User: The target is a response regulator transcription factor from Microbacterium, possibly just one domain of it.

Target sequence: MGASSPMIAVVIDDDAAERSSVIEVLARAGLAVHSVSPATAVESVRRYSPVVTVLSIDIPDIPDTDGFEIARRIRAESATYLVVLSTRSAQSDVILGYQSGADCYMTKPLRPLELRARVEAMLRRARRS

Starting antibody Fv, with each chain numbered sequentially: VH: QVQLQESGPGLVAPSQSLSITCTVSGFSLTRYGVNWVRQPPGKGLEWLGMIYYDGDTEYNSALKSRLSISKDNSKSQVFLKMNSLHTDDTARYYCARRVKMALAYWGQGTTVTVSS VL: DIVLTQSPASLSASVGETVTITCRASGNIVNTLAWYQQKQGKSPQLLVYYASNLADGVPSRFSGSGSGTQYSLKINSLQPDDFGSYYCQHYLYGPYTFGGGTKLEIK

Predicted structure:
């Protein structure tokens, strides 16, 4: 399985237990994981050019924006495989997530095996050249 | 207390540049962005653009080639620059800050007249 | 770019009447819509965000509704202070454009 250096993942999630679970899934998939704050999310995706980005949109401490706007700003500059995690399961929220550029919308609580399966499927496509 | 106040040149000649300063208080520009909106006399509101808390910008598509928004976080100031002025750029110019993604706080606006 | 079309462009009504102003989006904006009131000579004031949530201090005679591409602002029992102009704005993605406005006049 082999790049000479690992592909990068970015995680934006301010819940410590959830963040640790996401990091473990991504690391087991062979990715170099950078966990970043919501305030630096857009800049970090720009900087790291990740193949996978996991964004929790339940981010309480940026008062001027919301997680959907952060997703849109990431998508405007990156083709990253964007996984949105959310406590919000209403159909309108799911639609807004995909319209904001998510490739995958997963409701909380996090199901680590589902995340792993989706990420590994994406990586199989990326490794085929 | 959240306040925004615009300061501009008043009268400017066509083909020149417009510079307006928005001075803010009661909040930090590292946590909130600022939006610019103008209103020609007797006409509606036109969104011009914004600067995000992290310094990224977005612009009105029709005006993008002529607009520049920047800020100085330490002075609590946001700057709007518009080049190549036309008489159609005569308007009241507002700066505004969001709450819940909507523009909840507005300055009083400053009138700019573009005339020979 | 998302285009918002307001109707009517102007409206005359009497104190005590109920009026409805509409805002149509060129695409589904998923309730990312705000309404503003602007009285003559004053700065705009936020009335409604997320299509239906009243901003703090806004009287309950104002209500927002709608979904998808069609949104409305309803004003029950008009008061003298309600006359002025009304604008919708979307914030689905930039540019965050306004509608053309509706002027509400006393008659």
């Amino acid at each position: 399985m082999g790049a000479s250096s690992p592909m990068i993942a970015v995680v934006i999630d301010d819940d410590a237990a959830e963040r640790s679970s996401v990091i473990e899934v991504l690391a087991r998939a062979g990715l170099a994981v950078h966990s970043v704050s919501p305030a630096t999310a857009v800049e970090s995706v720009r900087r790291y050019s990740p193949v996978v980005t996991v964004l929790s949109i339940d981010i309480p401490d940026i008062p001027d924006t919301d997680g959907f706007e952060i997703a849109r700003r990431i998508r405007a500059e990156s083709a990253t495989y964007l996984v949105v995690l959310s406590t919000r399961s209403a159909q309108s929220d799911v639609i807004l997530g995909y319209q904001s550029g998510a490739d995958c919308y997963m409701t909380k609580p996090l199901r680590p095996l589902e995340l792993r399966a989706r990420v590994e499927a994406m990586l199989r496509r990326a490794r085929r050249s | 207390q959240v306040q925004l106040q615009e300061s501009g040149p008043g009268l400017v000649a066509p083909s020149q540049s417009l510079s307006i300063t928005c001075t803010v208080s009661g909040f930090s520009l590292t946590r909130y962005g600022v939006n610019w909106v103008r209103q020609p006399p007797g006409k509606g509101l036109e969104w011009l653009g914004m600067i995000y808390y992290d310094g990224d910008t977005e612009y009105n598509s029709a005006l993008k080639s002529r607009l520049s928004i920047s800020k100085d976080n330490s002075k609590s100031q946001v700057f709007l620059k518009m080049n190549s002025l036309h008489t159609d750029d005569t308007a009241r110019y507002y700066c505004a800050r969001r709450v819940k993604m909507a523009l909840a706080y507005w300055g009083q606006g400053t009138t700019v007249t573009v005339s020979s | 770019d998302i285009v918002l079309t307001q109707s009517p462009a102007s409206l005359s009504a009497s104190v005590g009447e109920t009026v409805t102003i509409t805002c149509r989006a060129s695409g589904n904006i998923v309730n990312t819509l705000a309404w503003y009131q602007q009285k003559q000579g004053k700065s705009p004031q936020l009335l409604v965000y997320y299509a239906s949530n009243l901003a703090d201090g806004v009287p309950s005679r104002f209500s927002g509704s709608g979904s998808g591409t069609q949104y409305s602002l309803k004003i029950n029992s008009l008061q003298p202070d309600d006359f002025g102009s009304y604008y919708c704005q979307h914030y689905l993605y930039g540019p965050y454009t306004f509608g053309g406005g509706t002027k509400l006049e006393i008659k």

Expert: All structures and binding outcomes here are computer predictions, not measurements.

User: What does light L92E do?

Expert: Predicted affinity falls sharply. In the starting design, our reference, the backbone of light Leu92 in CDR-L3 hydrogen-bonds to target Arg72. With glutamate, the model cannot place the antibody reliably. A charge may be unwelcome beside the target's hydrophobic Leu96.

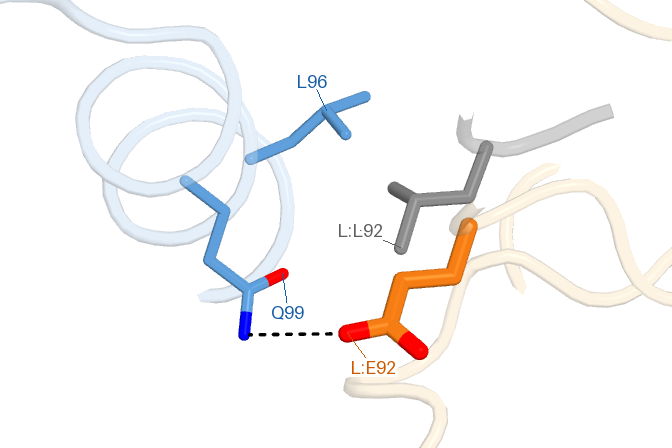
Light L92E near target Leu96 and Gln99, with the old side chain gray, the new one orange and target residues blue. Dashes in these pictures mark polar contacts in a single prediction; the text counts only contacts that most of the models share.

User: And heavy G33R?

Expert: This brings a steep fall in predicted affinity. Heavy Gly33 in CDR-H1 makes a backbone hydrogen bond to target Asp64, whereas the arginine variant has no dependable binding geometry. Such a close approach probably leaves no room for a long side chain.

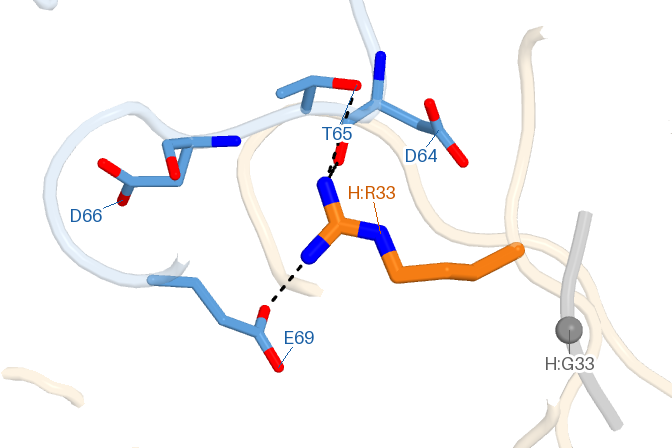
Heavy G33R beside target Asp64, Thr65, Asp66 and Glu69.

User: What about light L92W?

Expert: Predicted affinity rises. Tryptophan keeps the backbone bond to target Arg72 and adds packing against Arg72, Leu96 and Gln99. Neighboring light Tyr93 also gains contacts, though a few are lost elsewhere. The broad ring seems well suited to covering leucine and the aliphatic stems of polar residues. This variant becomes the reference.

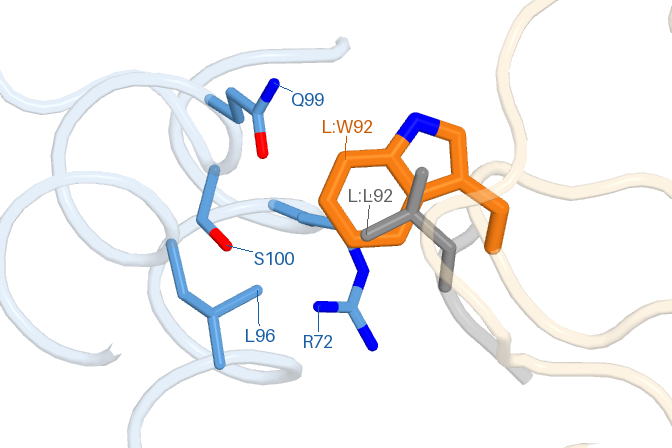
Light L92W with target Arg72, Leu96, Gln99 and Ser100.

User: How does light N28H fare?

Expert: Predicted affinity hardly moves, so the reference stands. Light Asn28 in CDR-L1 only grazes target Gln99, and histidine makes no lasting contact, while light Val30 picks up Gln99. The position appears peripheral.

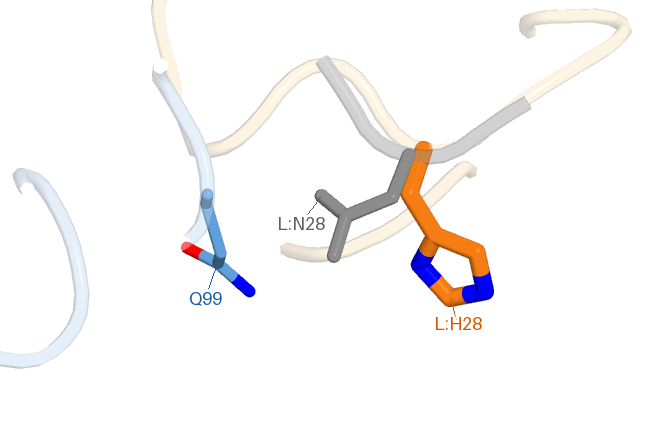
Light N28H near target Gln99.

User: What happens with heavy E58R?

Expert: Predicted affinity rises, and this is the new reference. Heavy Glu58 in CDR-H2 has no persistent target contact, and arginine merely sits near the like-charged target Arg73, which does not explain the gain. The effect may be indirect: heavy Tyr52 gains a hydrogen bond to target Glu69, and heavy Met101 replaces heavy Arg98 in bonding to the backbone of target Asp64.

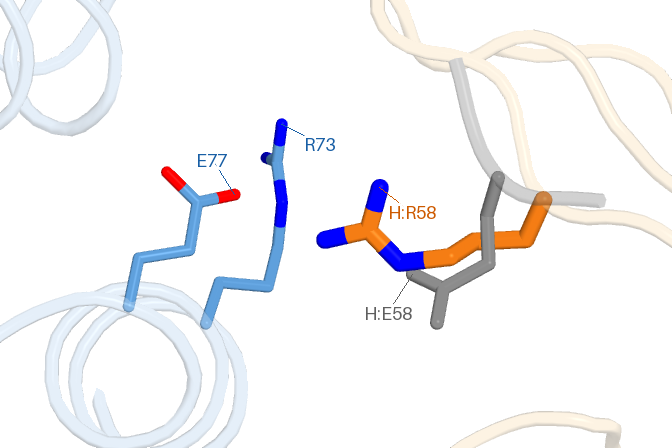
Heavy E58R near target Arg73 and Glu77.

User: And light Y93I?

Expert: Predicted affinity holds about level. Light Tyr93 rests against target Arg72, which isoleucine only brushes, so the ring's packing seems dispensable. The reference keeps tyrosine.

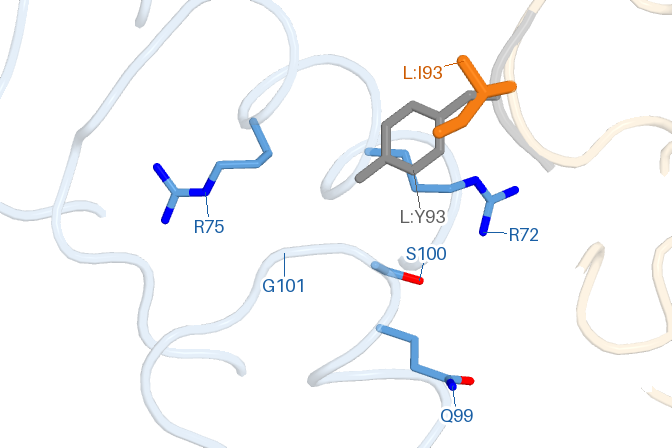
Light Y93I with target Arg72, Arg75, Gln99, Ser100 and Gly101.

User: What does heavy R98W do?

Expert: Predicted affinity falls a long way. Heavy Arg98 in CDR-H3 forms salt bridges with target Asp64 and Glu69. Tryptophan lies against both but cannot balance their charge, suggesting that packing alone is not enough in this acidic spot.

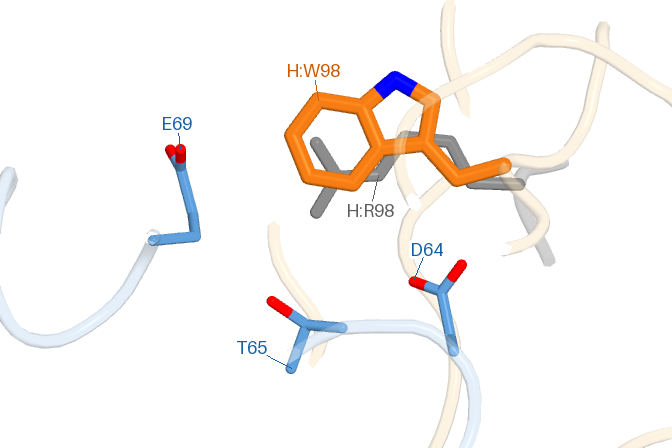
Heavy R98W with target Asp64, Thr65 and Glu69.

User: How about light W92Y?

Expert: Predicted affinity falls. Tyrosine retains the backbone bond to target Arg72 and the contacts with Leu96 and Gln99, but no longer packs against Arg72. Its smaller ring apparently spans less of the patch, so tryptophan stays.

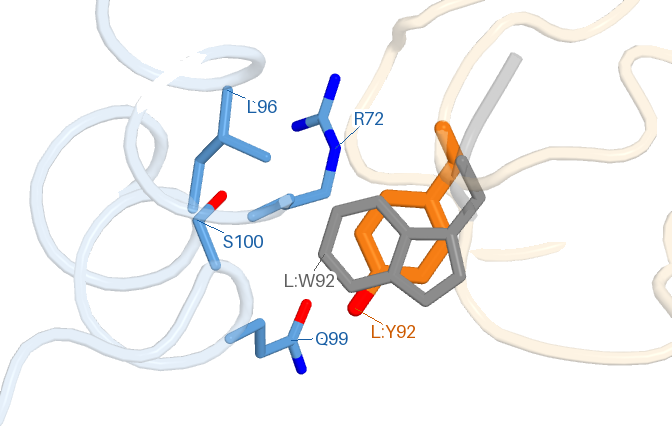
Light W92Y with target Arg72, Leu96, Gln99 and Ser100.

User: And heavy R98G?

Expert: There is a large fall in predicted affinity. Glycine gives up the salt bridges to target Asp64 and Glu69 and scarcely reaches Asp64. Since both a bulky and a tiny neutral replacement do badly, arginine's charge is probably what matters.

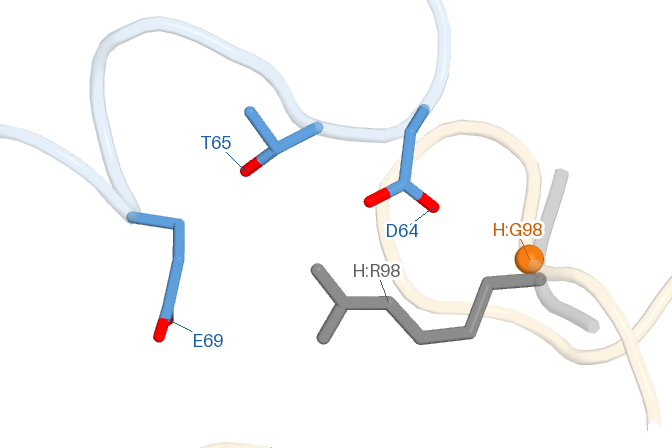
Heavy R98G with target Asp64, Thr65 and Glu69.

User: What comes of heavy Y52R?

Expert: Predicted affinity falls. Heavy Tyr52 in CDR-H2 hydrogen-bonds to target Glu69 and packs against Glu69 and Arg73. Arginine makes a salt bridge to Glu69 but puts positive charge against Arg73, and heavy Asp56 loses its bridge to target Arg46. These costs seem to outweigh the new pairing.

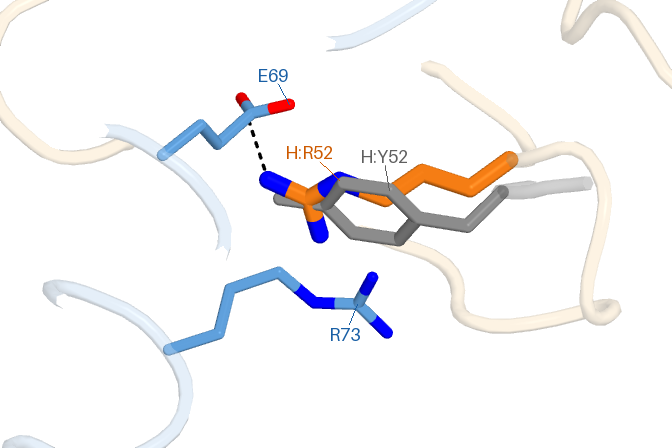
Heavy Y52R with target Glu69 and Arg73.

User: What about heavy R31T?

Expert: The mutation leaves predicted affinity essentially unchanged and is not kept. Heavy Arg31 in CDR-H1 hydrogen-bonds to the backbone of target Asp61 and lies against Pro63. Threonine only skims that loop, so these contacts appear to contribute little.

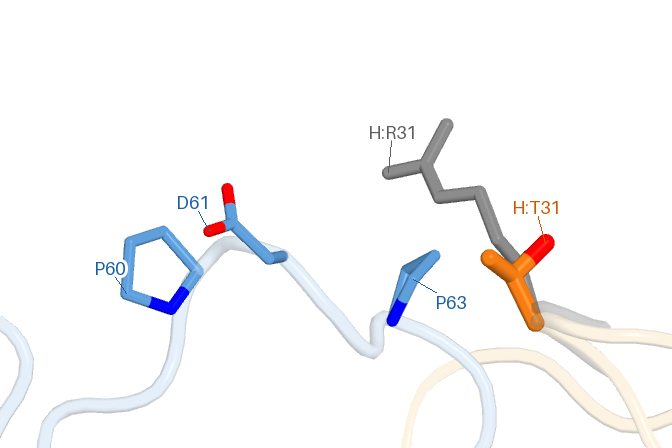
Heavy R31T near target Pro60, Asp61 and Pro63.

User: And heavy D54Q?

Expert: Predicted affinity falls heavily. Heavy Asp54 in CDR-H2 forms a salt bridge with target Arg73, while neutral glutamine makes only glancing contact with Arg73 and Ala39. The bridge from heavy Asp56 to target Arg46 also disappears, so the aspartate may both pair with Arg73 and position its own loop.

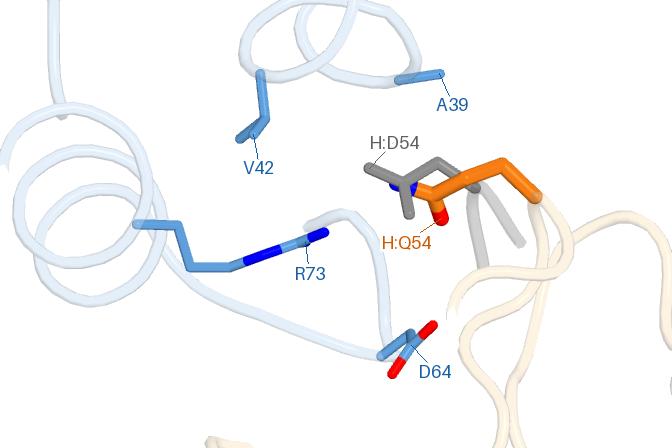
Heavy D54Q with target Ala39, Val42, Asp64 and Arg73.

User: How does heavy D56W compare?

Expert: Predicted affinity falls here. Heavy Asp56 bridges target Arg46 and Arg73, despite lying near the like-charged Glu77. Tryptophan trades this for packing against target Val42, Arg46 and Glu77, which apparently does not repay the lost salt bridges.

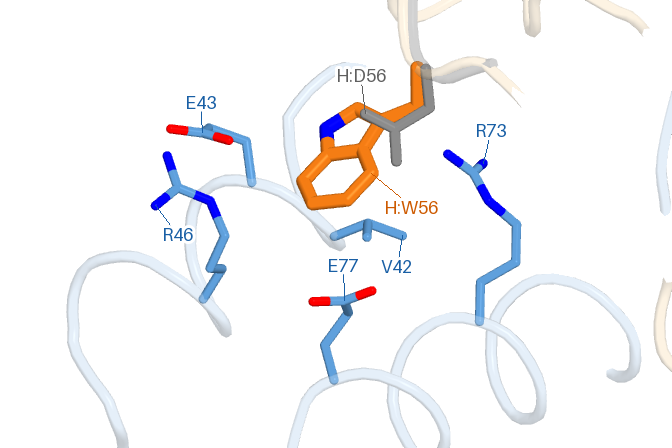
Heavy D56W with target Val42, Glu43, Arg46, Arg73 and Glu77.

User: What does heavy Y52H do?

Expert: Predicted affinity stays much the same, and so does the reference. Histidine loses tyrosine's contacts with target Glu69 but still packs against Arg73. Set beside the arginine variant, this suggests that a largely neutral ring next to Arg73 matters more than bonding to Glu69.

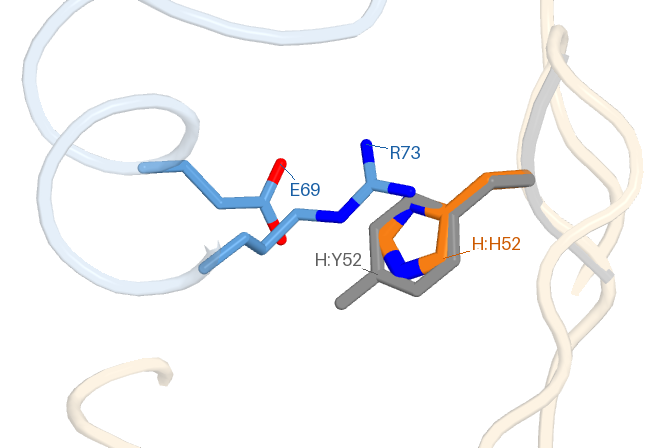
Heavy Y52H with target Glu69 and Arg73.

User: And heavy Y53W?

Expert: Predicted affinity rises, making this the reference. Heavy Tyr53 in CDR-H2 sits against target Ala39, Ile62 and Thr65. Tryptophan keeps those contacts, extends to Asp64 and Ile70, and hydrogen-bonds to the Ala39 backbone. It probably fills this largely hydrophobic site better, with its ring NH available as a donor.

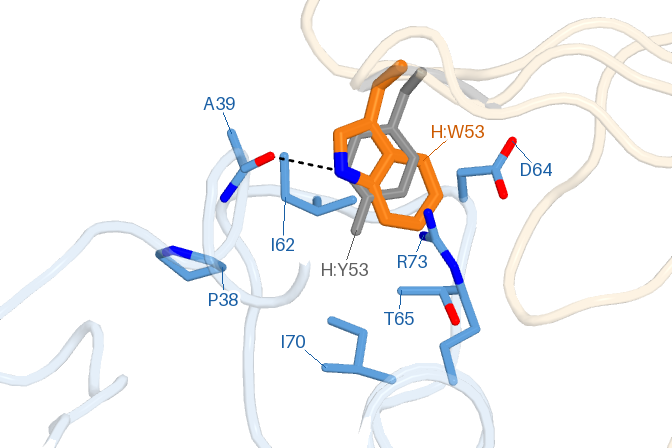
Heavy Y53W with target Pro38, Ala39, Ile62, Asp64, Thr65, Ile70 and Arg73.

User: What about heavy W53K?

Expert: Predicted affinity falls steeply. Of tryptophan's contacts, lysine keeps only the packing against target Ala39. A slim, charged chain likely makes a poor filler between target Ile62 and Ile70, and a new salt bridge from heavy Arg31 to target Asp61 does not compensate.

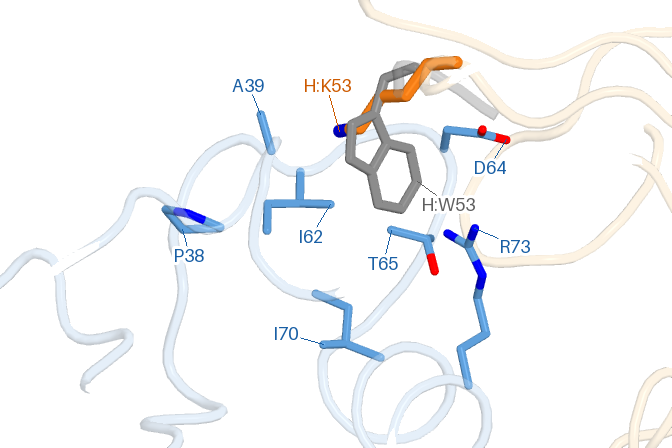
Heavy W53K with target Pro38, Ala39, Ile62, Asp64, Thr65, Ile70 and Arg73.

User: Which design comes out best overall?

Expert: The one carrying light L92W, heavy E58R and heavy Y53W. Its predicted affinity is far above the starting design's, and its interface is modelled with confidence.

Its sequence: VH: QVQLQESGPGLVAPSQSLSITCTVSGFSLTRYGVNWVRQPPGKGLEWLGMIYWDGDTRYNSALKSRLSISKDNSKSQVFLKMNSLHTDDTARYYCARRVKMALAYWGQGTTVTVSS VL: DIVLTQSPASLSASVGETVTITCRASGNIVNTLAWYQQKQGKSPQLLVYYASNLADGVPSRFSGSGSGTQYSLKINSLQPDDFGSYYCQHYWYGPYTFGGGTKLEIK

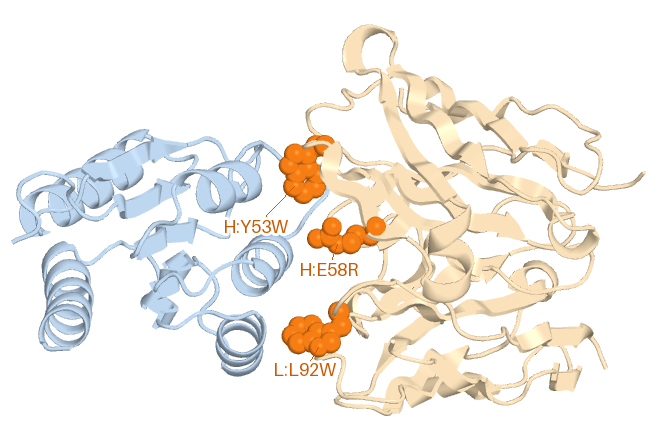
The whole final complex, with the target pale blue, the antibody pale orange and side chains that differ from the start as orange spheres.

User: So what does this target want from a binder?

Expert: The predictions favor complementary charges flanked by large aromatic rings. Arginine at heavy 98 pairs with target Asp64 and Glu69, while aspartates at heavy 54 and 56 meet target Arg73, the latter also reaching Arg46. Tryptophan is preferred at heavy 53, against target Ala39, Ile62 and Ile70, and at light 92, across target Arg72, Leu96 and Gln99.

Heavy 52 takes tyrosine or histidine, and heavy 33 is best left as glycine. Arginine is favored over glutamate at heavy 58, for unclear reasons. Light 28, light 93 and heavy 31 tolerate the mutations tried.

The predictions argue against neutralizing the charges at heavy 54, 56 and 98, even in exchange for packing, and against arginine at heavy 33 or 52, lysine at heavy 53 and glutamate at light 92.